User: How can a nanobody grip a largely helical surface where lysines, arginine and glutamate lie among greasy side chains? The site is near the C-terminus of a DUF1284 domain-containing protein from a Nitrospirota bacterium.

Target: MIKLRGHHLVCLHFFSGESFSEEFISNLRDIKKRANEGETINTGYQADDICKMCVYLKNKKCLYSENADIEIMNMDKTAMALLELKQNTNLKWQKISARLPSMFKDWYIKYCVECDWLNICRKNKEFLKLIAAF

Starting nanobody: QVQLQESGGGSVQAGGSLTLSCAASGYIDEKAIMGWFRQAPGKENEGVAAIWRDIDVTTYADSVKGRFTISRDNAKDTVYLRMNSLKPEDTAIYYCASIEVTRRLQRLVYYWGQGTQVTVSS

Predicted complex (target, then binder):
């Protein structure tokens, strides 16, 4: 069972892990493989299986920037609301992927335009496919 | 507000080429997505091609991949659609569009040109 926090349910469709450590990228790749192969996803609002290998995780908080932990928590809440998911929900990755077209415009407006990773995501085919539906 | 004006439409025989231009005036958001839509008689509007203003990332409809090329010249605030190997089914009114996020209002805003006719005869 793979634990993923709210914004990872959306952004891991597009994010490749560039600029992170080899340990982080390896873990990300493994989790994506397991998700694509049908392993159950459990939803939440806390540091998850991706965060475990992140250099910014300390004491269960994200230290990417001064207010990152609060900002990421708000992103998680927004992602869960837009995906119409509650915490501690079990589902398949493909079901999450199927919900993206209906929520991605709102997500893009609120978070992607100012995101540090936008240039990476803009090279992703699935990201561009969602943008094309605008 | 941005204003968009298309040019370069016209009539051409199948297999021919045309280049459409879209000149923008006024303020354009630096992360705007600019592109082309078309509407054939009796059909719904469809996206043709798009390009980001700030980087060379493009998208194309499957029906035009390999035949059409979108490009931009930010010094002239102009977007181009180079159309090669034209087919009768490419006949449509082509509209330039700019898609921007209004950060203060947190919403997408669409700006449209007036359209330019492209007619491809067999």
């Amino acid at each position: 069972m793979i634990k993923l926090r709210g914004h990872h349910l959306v952004c891991l469709h597009f994010f490749s892990g560039e600029s992170f450590s080899e340990e982080f990228i390896s873990n990300l790749r493994d989790i994506k493989k397991r998700a694509n192969e049908g392993e159950t996803i459990n939803t939440g609002y806390q540091a998850d299986d991706i965060c475990k290998m992140c250099v910014y995780l300390k004491n269960k908080k994200c230290l990417y920037s001064e207010n990152a932990d609060i900002e990421i928590m708000n992103m998680d809440k927004t992602a869960m609301a837009l995906l119409e998911l509650k915490q501690n929900t079990n589902l398949k990755w493909q079901k999450i992927s199927a919900r993206l077209p209906s929520m991605f415009k709102d997500w893009y407006i609120k978070y992607c335009v100012e995101c540090d990773w936008l240039n990476i995501c803009r090279k992703n085919k699935e990201f561009l496919k969602l943008i094309a539906a605008f | 507000q941005v204003q968009l004006q298309e040019s370069g439409g016209g009539s051409v025989q199948a297999g021919g080429s045309l280049t459409l231009s879209c000149a923008a005036s006024g303020y354009i958001d630096e992360k705007a997505i600019m592109g082309w839509f078309r509407q054939a008689p009796g059909k719904e509007n469809e996206g043709v091609a798009a390009i980001w203003r700030d980087i060379d990332v493009t998208t194309y409809a499957d029906s035009v991949k390999g035949r059409f090329t979108i490009s931009r010249d930010n010094a002239k605030d102009t977007v181009y659609l180079r159309m090669n190997s034209l087919k009768p089914e490419d006949t449509a009114i082509y509209y330039c569009a700019s898609i921007e996020v209004t950060r203060r209002l947190q919403r997408l805003v669409y700006y449209w040109g007036q359209g330019t006719q492209v007619t491809v005869s067999s």

Reply: It has to cover hydrophobic groups while leaving nearby charges either paired or exposed to water. All structures and binding effects here are computed, not measured. Numbering runs sequentially along each chain, without an antibody scheme. Each candidate is compared with the template, the best design so far, which is initially the starting nanobody.

User: The starting binder has no reliable pose to read contacts from. What does D54H+I55Y+T59R do in CDR2?

Reply: It is predicted to weaken binding, so the template stays. The pose remains uncertain, leaving no contacts to explain the result.

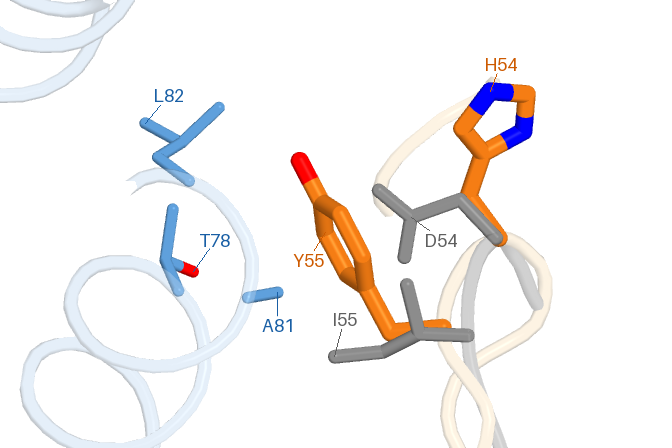
Binder replacements I55Y and D54H near target T78, A81 and L82, with the old binder overlaid on the new pose, old side chains gray, new ones orange and target residues blue. Throughout, dashed lines are the polar contacts of just the one model drawn; the discussion ignores those that don't recur across predictions.

User: What about T102D+R107E in CDR3, again with no known contacts for the old residues?

Reply: This pair is predicted to strengthen binding and becomes the template. A pose emerges in which binder E107 grazes target I109, while D102 has no stable partner. Added negative charge might suit this lysine-rich surface, but neither acid forms a salt bridge, and their effects cannot be separated.

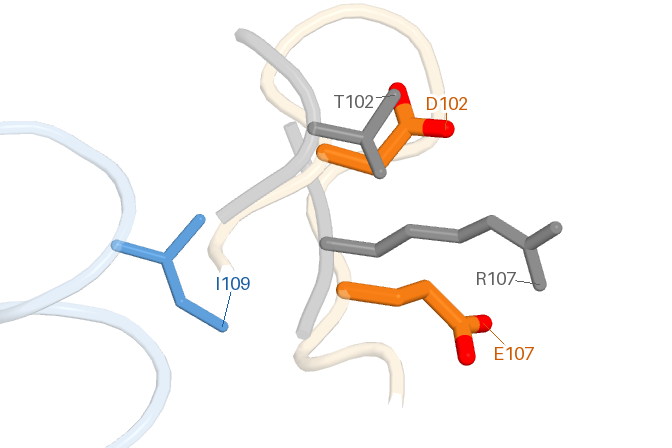
Binder R107E and T102D with target I109.

User: In CDR3, binder E100 has no steady contact and Q106 rests on target I109. How does E100Q+Q106E fare?

Reply: Predicted binding is essentially unchanged, and the template stays. Binder Q100 remains unengaged, E106 only brushes target I109 and K110, and binder K31 loses its packing on target V113. Moving the charge apparently creates no useful pairing.

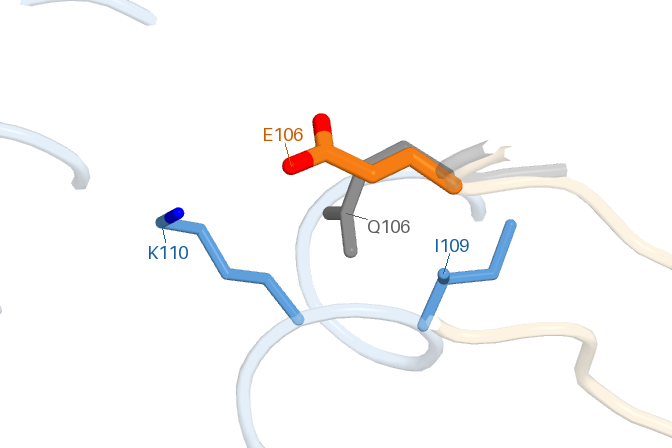
Binder Q106E with target I109 and K110.

User: Binder D54 forms a salt bridge with target R122, V101 lies against target Y108, I109 and V113, and Q106 against I109. What happens with D54Q+V101I+Q106M?

Reply: Binding is predicted to weaken greatly, and the candidate is dropped. No dependable pose remains. Glutamine lacks the charge for the salt bridge, a plausible cause, although isoleucine could also crowd the valine's hydrophobic patch.

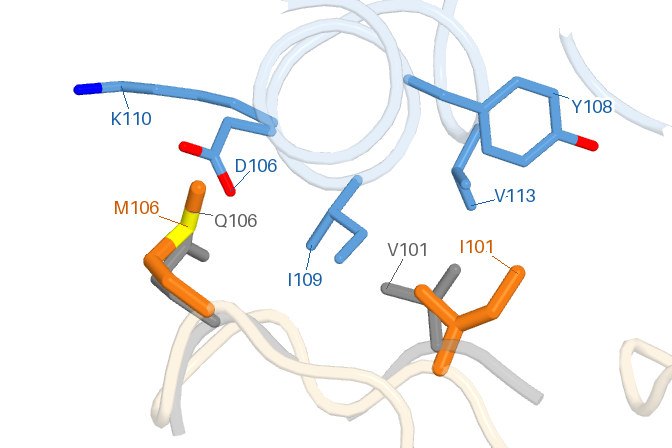
Binder V101I and Q106M with target D106, Y108, I109, K110 and V113.

User: Binder E30 in CDR1 and T58 in CDR2 lack steady contacts, while E107 grazes target I109. What of E30P+T58S+E107R?

Reply: Together they are predicted to strengthen binding, giving a new template. Binder P30 stays unengaged, S58 lightly touches target L128, R107 still grazes I109, and binder T59 now packs against target A132. CDR2 may sit more snugly, but no single replacement earns the credit. Since the arginine is back, the earlier gain need not reflect an acid at binder 107.

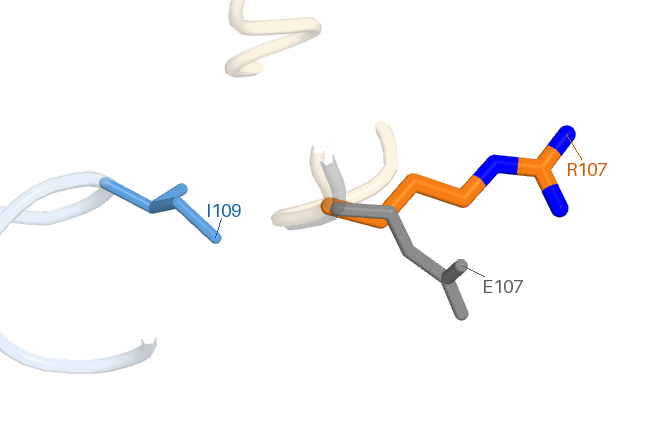
Binder E107R with target I109.

User: Binder R103 leans on target E114, and binder L108 on target K105, I109 and F134. How about R103N+L108M?

Reply: These CDR3 replacements are predicted to weaken binding and are left behind. Binder M108 keeps the leucine's partners and adds target Y108, which binder V101 loses. N103 scarcely reaches target E114, so a short, neutral side chain may suit that acid less well, though the methionine could also contribute.

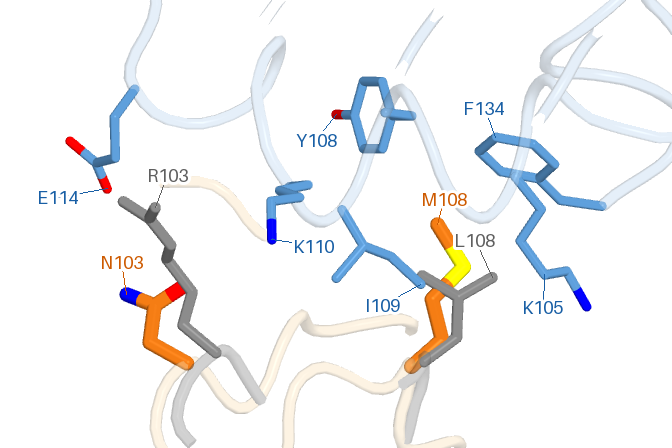
Binder L108M and R103N with target K105, Y108, I109, K110, E114 and F134.

User: Binder I55 packs against target R122, and L108 against target K105, I109 and F134. What does I55L+L108A do?

Reply: It is predicted to weaken binding sharply, so the template holds. The pose becomes uncertain. Alanine probably leaves much of the leucine's patch uncovered, but the altered branching at binder 55 may matter too.

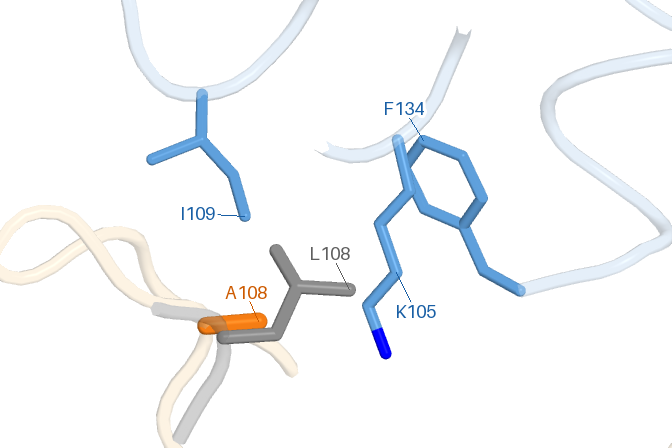
Binder L108A with target K105, I109 and F134.

User: And D54F alone, at the binder's salt bridge to target R122?

Reply: This replacement is predicted to weaken binding greatly and is rejected. No reliable pose survives. An aromatic ring can stack against arginine, but here it apparently cannot stand in for a small, charged carboxylate.

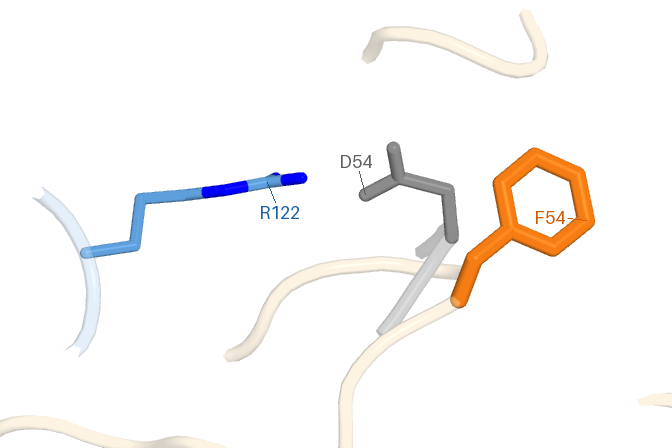
Binder D54F overlaid on the earlier design's pose, with target R122.

User: Binder T59 sits on target A132, L108 on target K105, I109 and F134, and Y110 skims K105 and F134. What follows from T59P+L108M+Y110L?

Reply: The trio is predicted to weaken binding severely and is discarded. Its pose is unresolved. Methionine at binder 108 is compatible with a pose in an earlier candidate, so suspicion falls more on proline distorting the CDR2 strand or on losing the tyrosine.

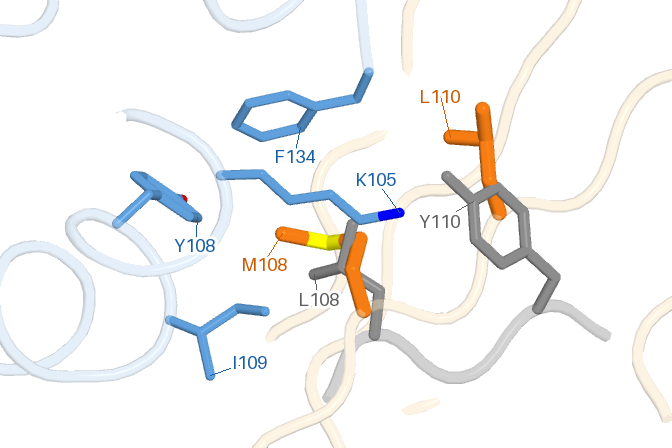
Binder L108M and Y110L with target K105, Y108, I109 and F134.

User: Binder T59 contacts target A132, and Q106 now only brushes target I109 and K110. What about T59F+Q106Y?

Reply: Predicted binding stays about level, and the template is kept. Binder F59 spreads over target L128, I131 and A132, while Y106 packs against I109. The contacts do not explain why this extra coverage brings no gain.

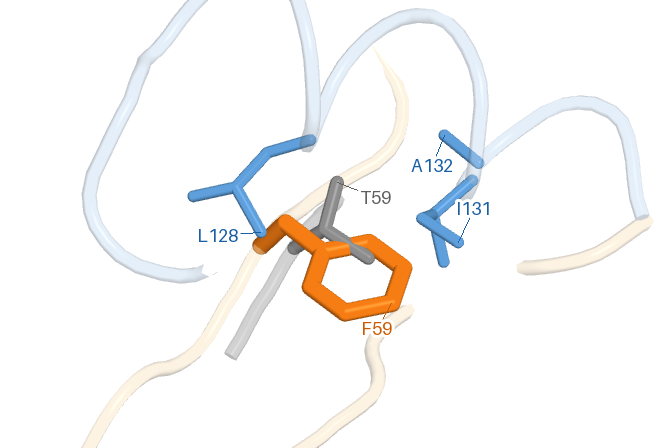
Binder T59F with target L128, I131 and A132.

User: How does R103K fare, given that the binder's arginine rests on target E114?

Reply: It makes little difference to predicted binding and is not adopted. Binder K103 hydrogen-bonds to the backbone of target I109 and K110, while binder T59 loses target A132. Both lysine and arginine seem acceptable, perhaps because each is long and positive.

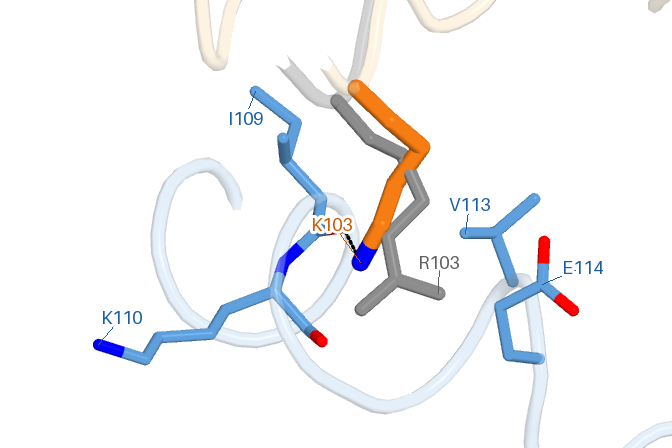
Binder R103K with target I109, K110, V113 and E114.

User: Binder S58 lightly touches target L128, and Y110 skims target K105 and F134. What does S58V+Y110N give?

Reply: It is predicted to weaken binding, leaving the template in place. Neither new residue holds a steady contact. Binder W52 also loses target I131, and T59 loses A132, suggesting that one or both of these peripheral positions support the neighboring packing.

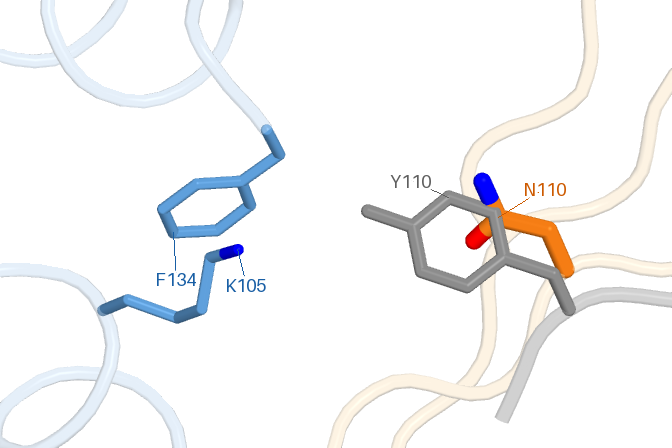
Binder Y110N with target K105 and F134.

User: Binder Q106 brushes target I109 and K110. What happens with Q106R?

Reply: This one is predicted to strengthen binding greatly and becomes the template. Binder R106 still only brushes the same residues, but the pose shifts. Binder I33 gains packing on target L128, and K31 trades its hydrogen bond to the target V113 backbone for packing on R122, despite their like charges. Binder V57 loses target L128, and T59 loses A132. The benefit may come from this reseating, though the local contacts do not show why arginine causes it.

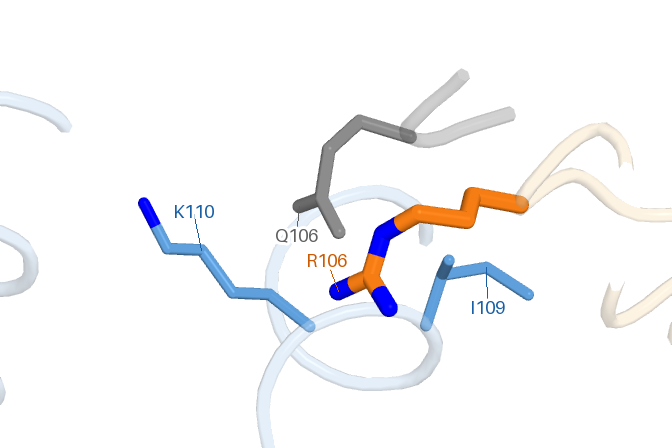
Binder Q106R with target I109 and K110.

User: Binder D29 has no steady partner, while K31 and I55 both lie against target R122. How does D29Y+K31L+I55T do?

Reply: Predicted binding hardly moves, so the template stays. Binder Y29 is unengaged, L31 packs on target L118, and T55 just reaches R122. Binder W52 gains target Y108 as binder L108 loses it, A50 loses target L128, and Y60 loses its backbone hydrogen bond to target K129. Relief of charge repulsion may be offset by these losses.

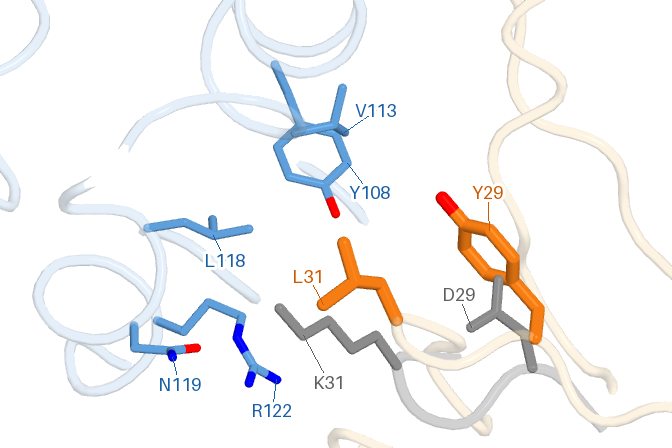
Binder K31L and D29Y with target Y108, V113, L118, N119 and R122.

User: Binder I55 contacts target R122, V57 lies on target K123 and K125, and R107 grazes target I109. What about I55V+V57I+R107E?

Reply: The combination is predicted to weaken binding greatly and is set aside. Binder V55 and E107 keep their predecessors' partners, but I57 moves to target R122 and L128 as the pose shifts. Binder K31 returns from R122 to the target V113 backbone, I33 loses L128, L108 gains target F134, and R106 approaches the similarly charged target K110. This seems to undo much of the earlier reseating, with no single replacement clearly responsible.

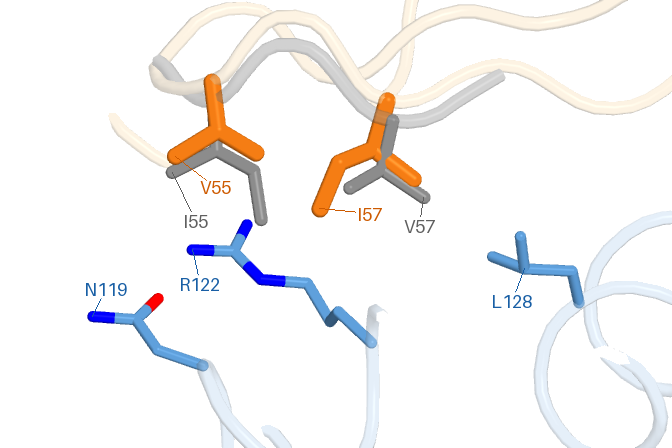
Binder V57I and I55V with target N119, R122 and L128, the old binder overlaid on the new pose.

User: Binder D54 still pairs with target R122. What does D54N do?

Reply: Even this small change is predicted to weaken binding drastically, and it is not kept. The pose becomes unreliable. Asparagine has nearly the shape of aspartate without its charge, which strongly suggests that the charge is what matters.

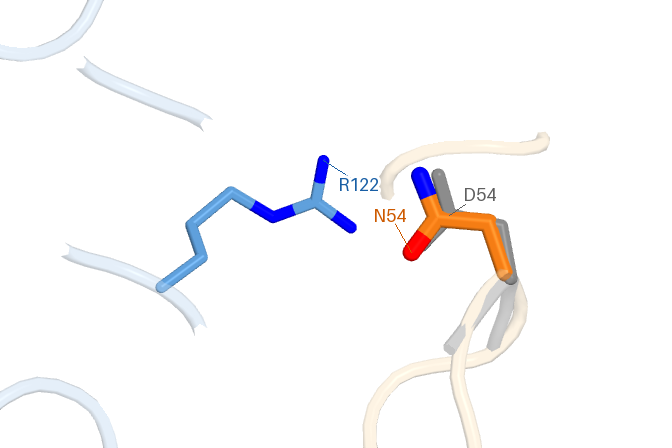
Binder D54N overlaid on the earlier design's pose, with target R122.

User: Binder I33 in CDR1 covers target L128 and I131, and T59 now contacts target L128, K129 and F134. How about I33M+T59Y?

Reply: The pair is predicted to weaken binding, so the template stands. Binder M33 keeps both partners, but Y59 and A50 lose target F134. Target K129 loses its salt bridge to binder D62 and its hydrogen bond to the Y60 backbone. Binder L108 gains F134, and K31 gains a backbone hydrogen bond to target R122. In this pose the tyrosine may push the framework away, though methionine's share is unknown.

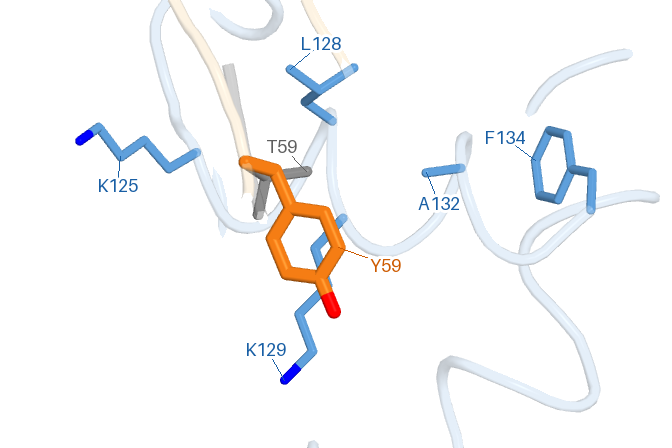
Binder T59Y with target K125, L128, K129, A132 and F134.

User: With binder D54 paired to target R122 and V57 on target K123 and K125, what does D54F+V57I do?

Reply: Binding is predicted to weaken greatly, and the template is retained. No trustworthy pose remains. D54F alone has the same effect on an earlier template, so the lost salt bridge could suffice, leaving isoleucine's role unclear.

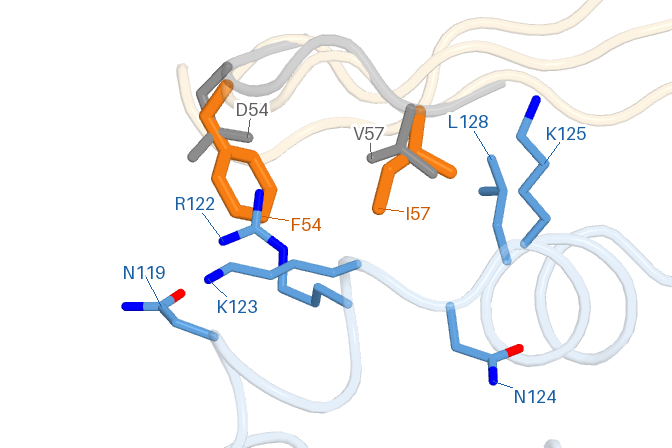
Binder V57I and D54F overlaid on the earlier design's pose, with target N119, R122, K123, N124, K125 and L128.

User: Which design is best overall?

Reply: The template carrying E30P+T58S+T102D+Q106R has a confidently modelled interface and is predicted to bind far more strongly than the start.

Final nanobody: QVQLQESGGGSVQAGGSLTLSCAASGYIDPKAIMGWFRQAPGKENEGVAAIWRDIDVSTYADSVKGRFTISRDNAKDTVYLRMNSLKPEDTAIYYCASIEVDRRLRRLVYYWGQGTQVTVSS

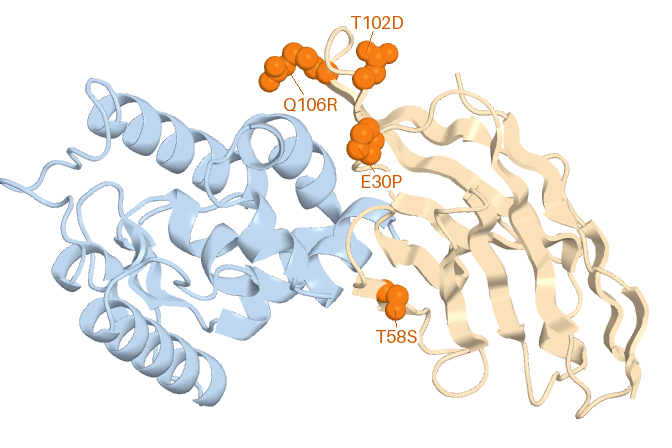
The final complex, with the target pale blue, the binder pale orange and side chains that differ from the start as orange spheres.

User: What does this target want from a binder?

Reply: The predictions most clearly favor aspartate at binder 54, paired with target R122. Beside it, binder W52 hydrogen-bonds to the R122 backbone and packs on target F127, L128 and I131, with binder I33, A50 and T59 also covering L128. Binder I55 and V57 supply compact hydrophobic contacts along target R122, K123 and K125, and framework D62 pairs with target K129.

In CDR3, the predictions favor hydrophobic V101 and L108 against target Y108 and I109, a long positive side chain at binder 103 near target E114, and Y110 hydrogen-bonded to target K105. Arginine is favored at binder 106, apparently for its effect on the pose.

They disfavor neutralizing binder 54 and, less certainly because the replacements come in groups, shrinking 108, replacing Y110, enlarging V57 or putting proline at 59. Added aromatic bulk at binder 59 brings no predicted gain in the combinations tried.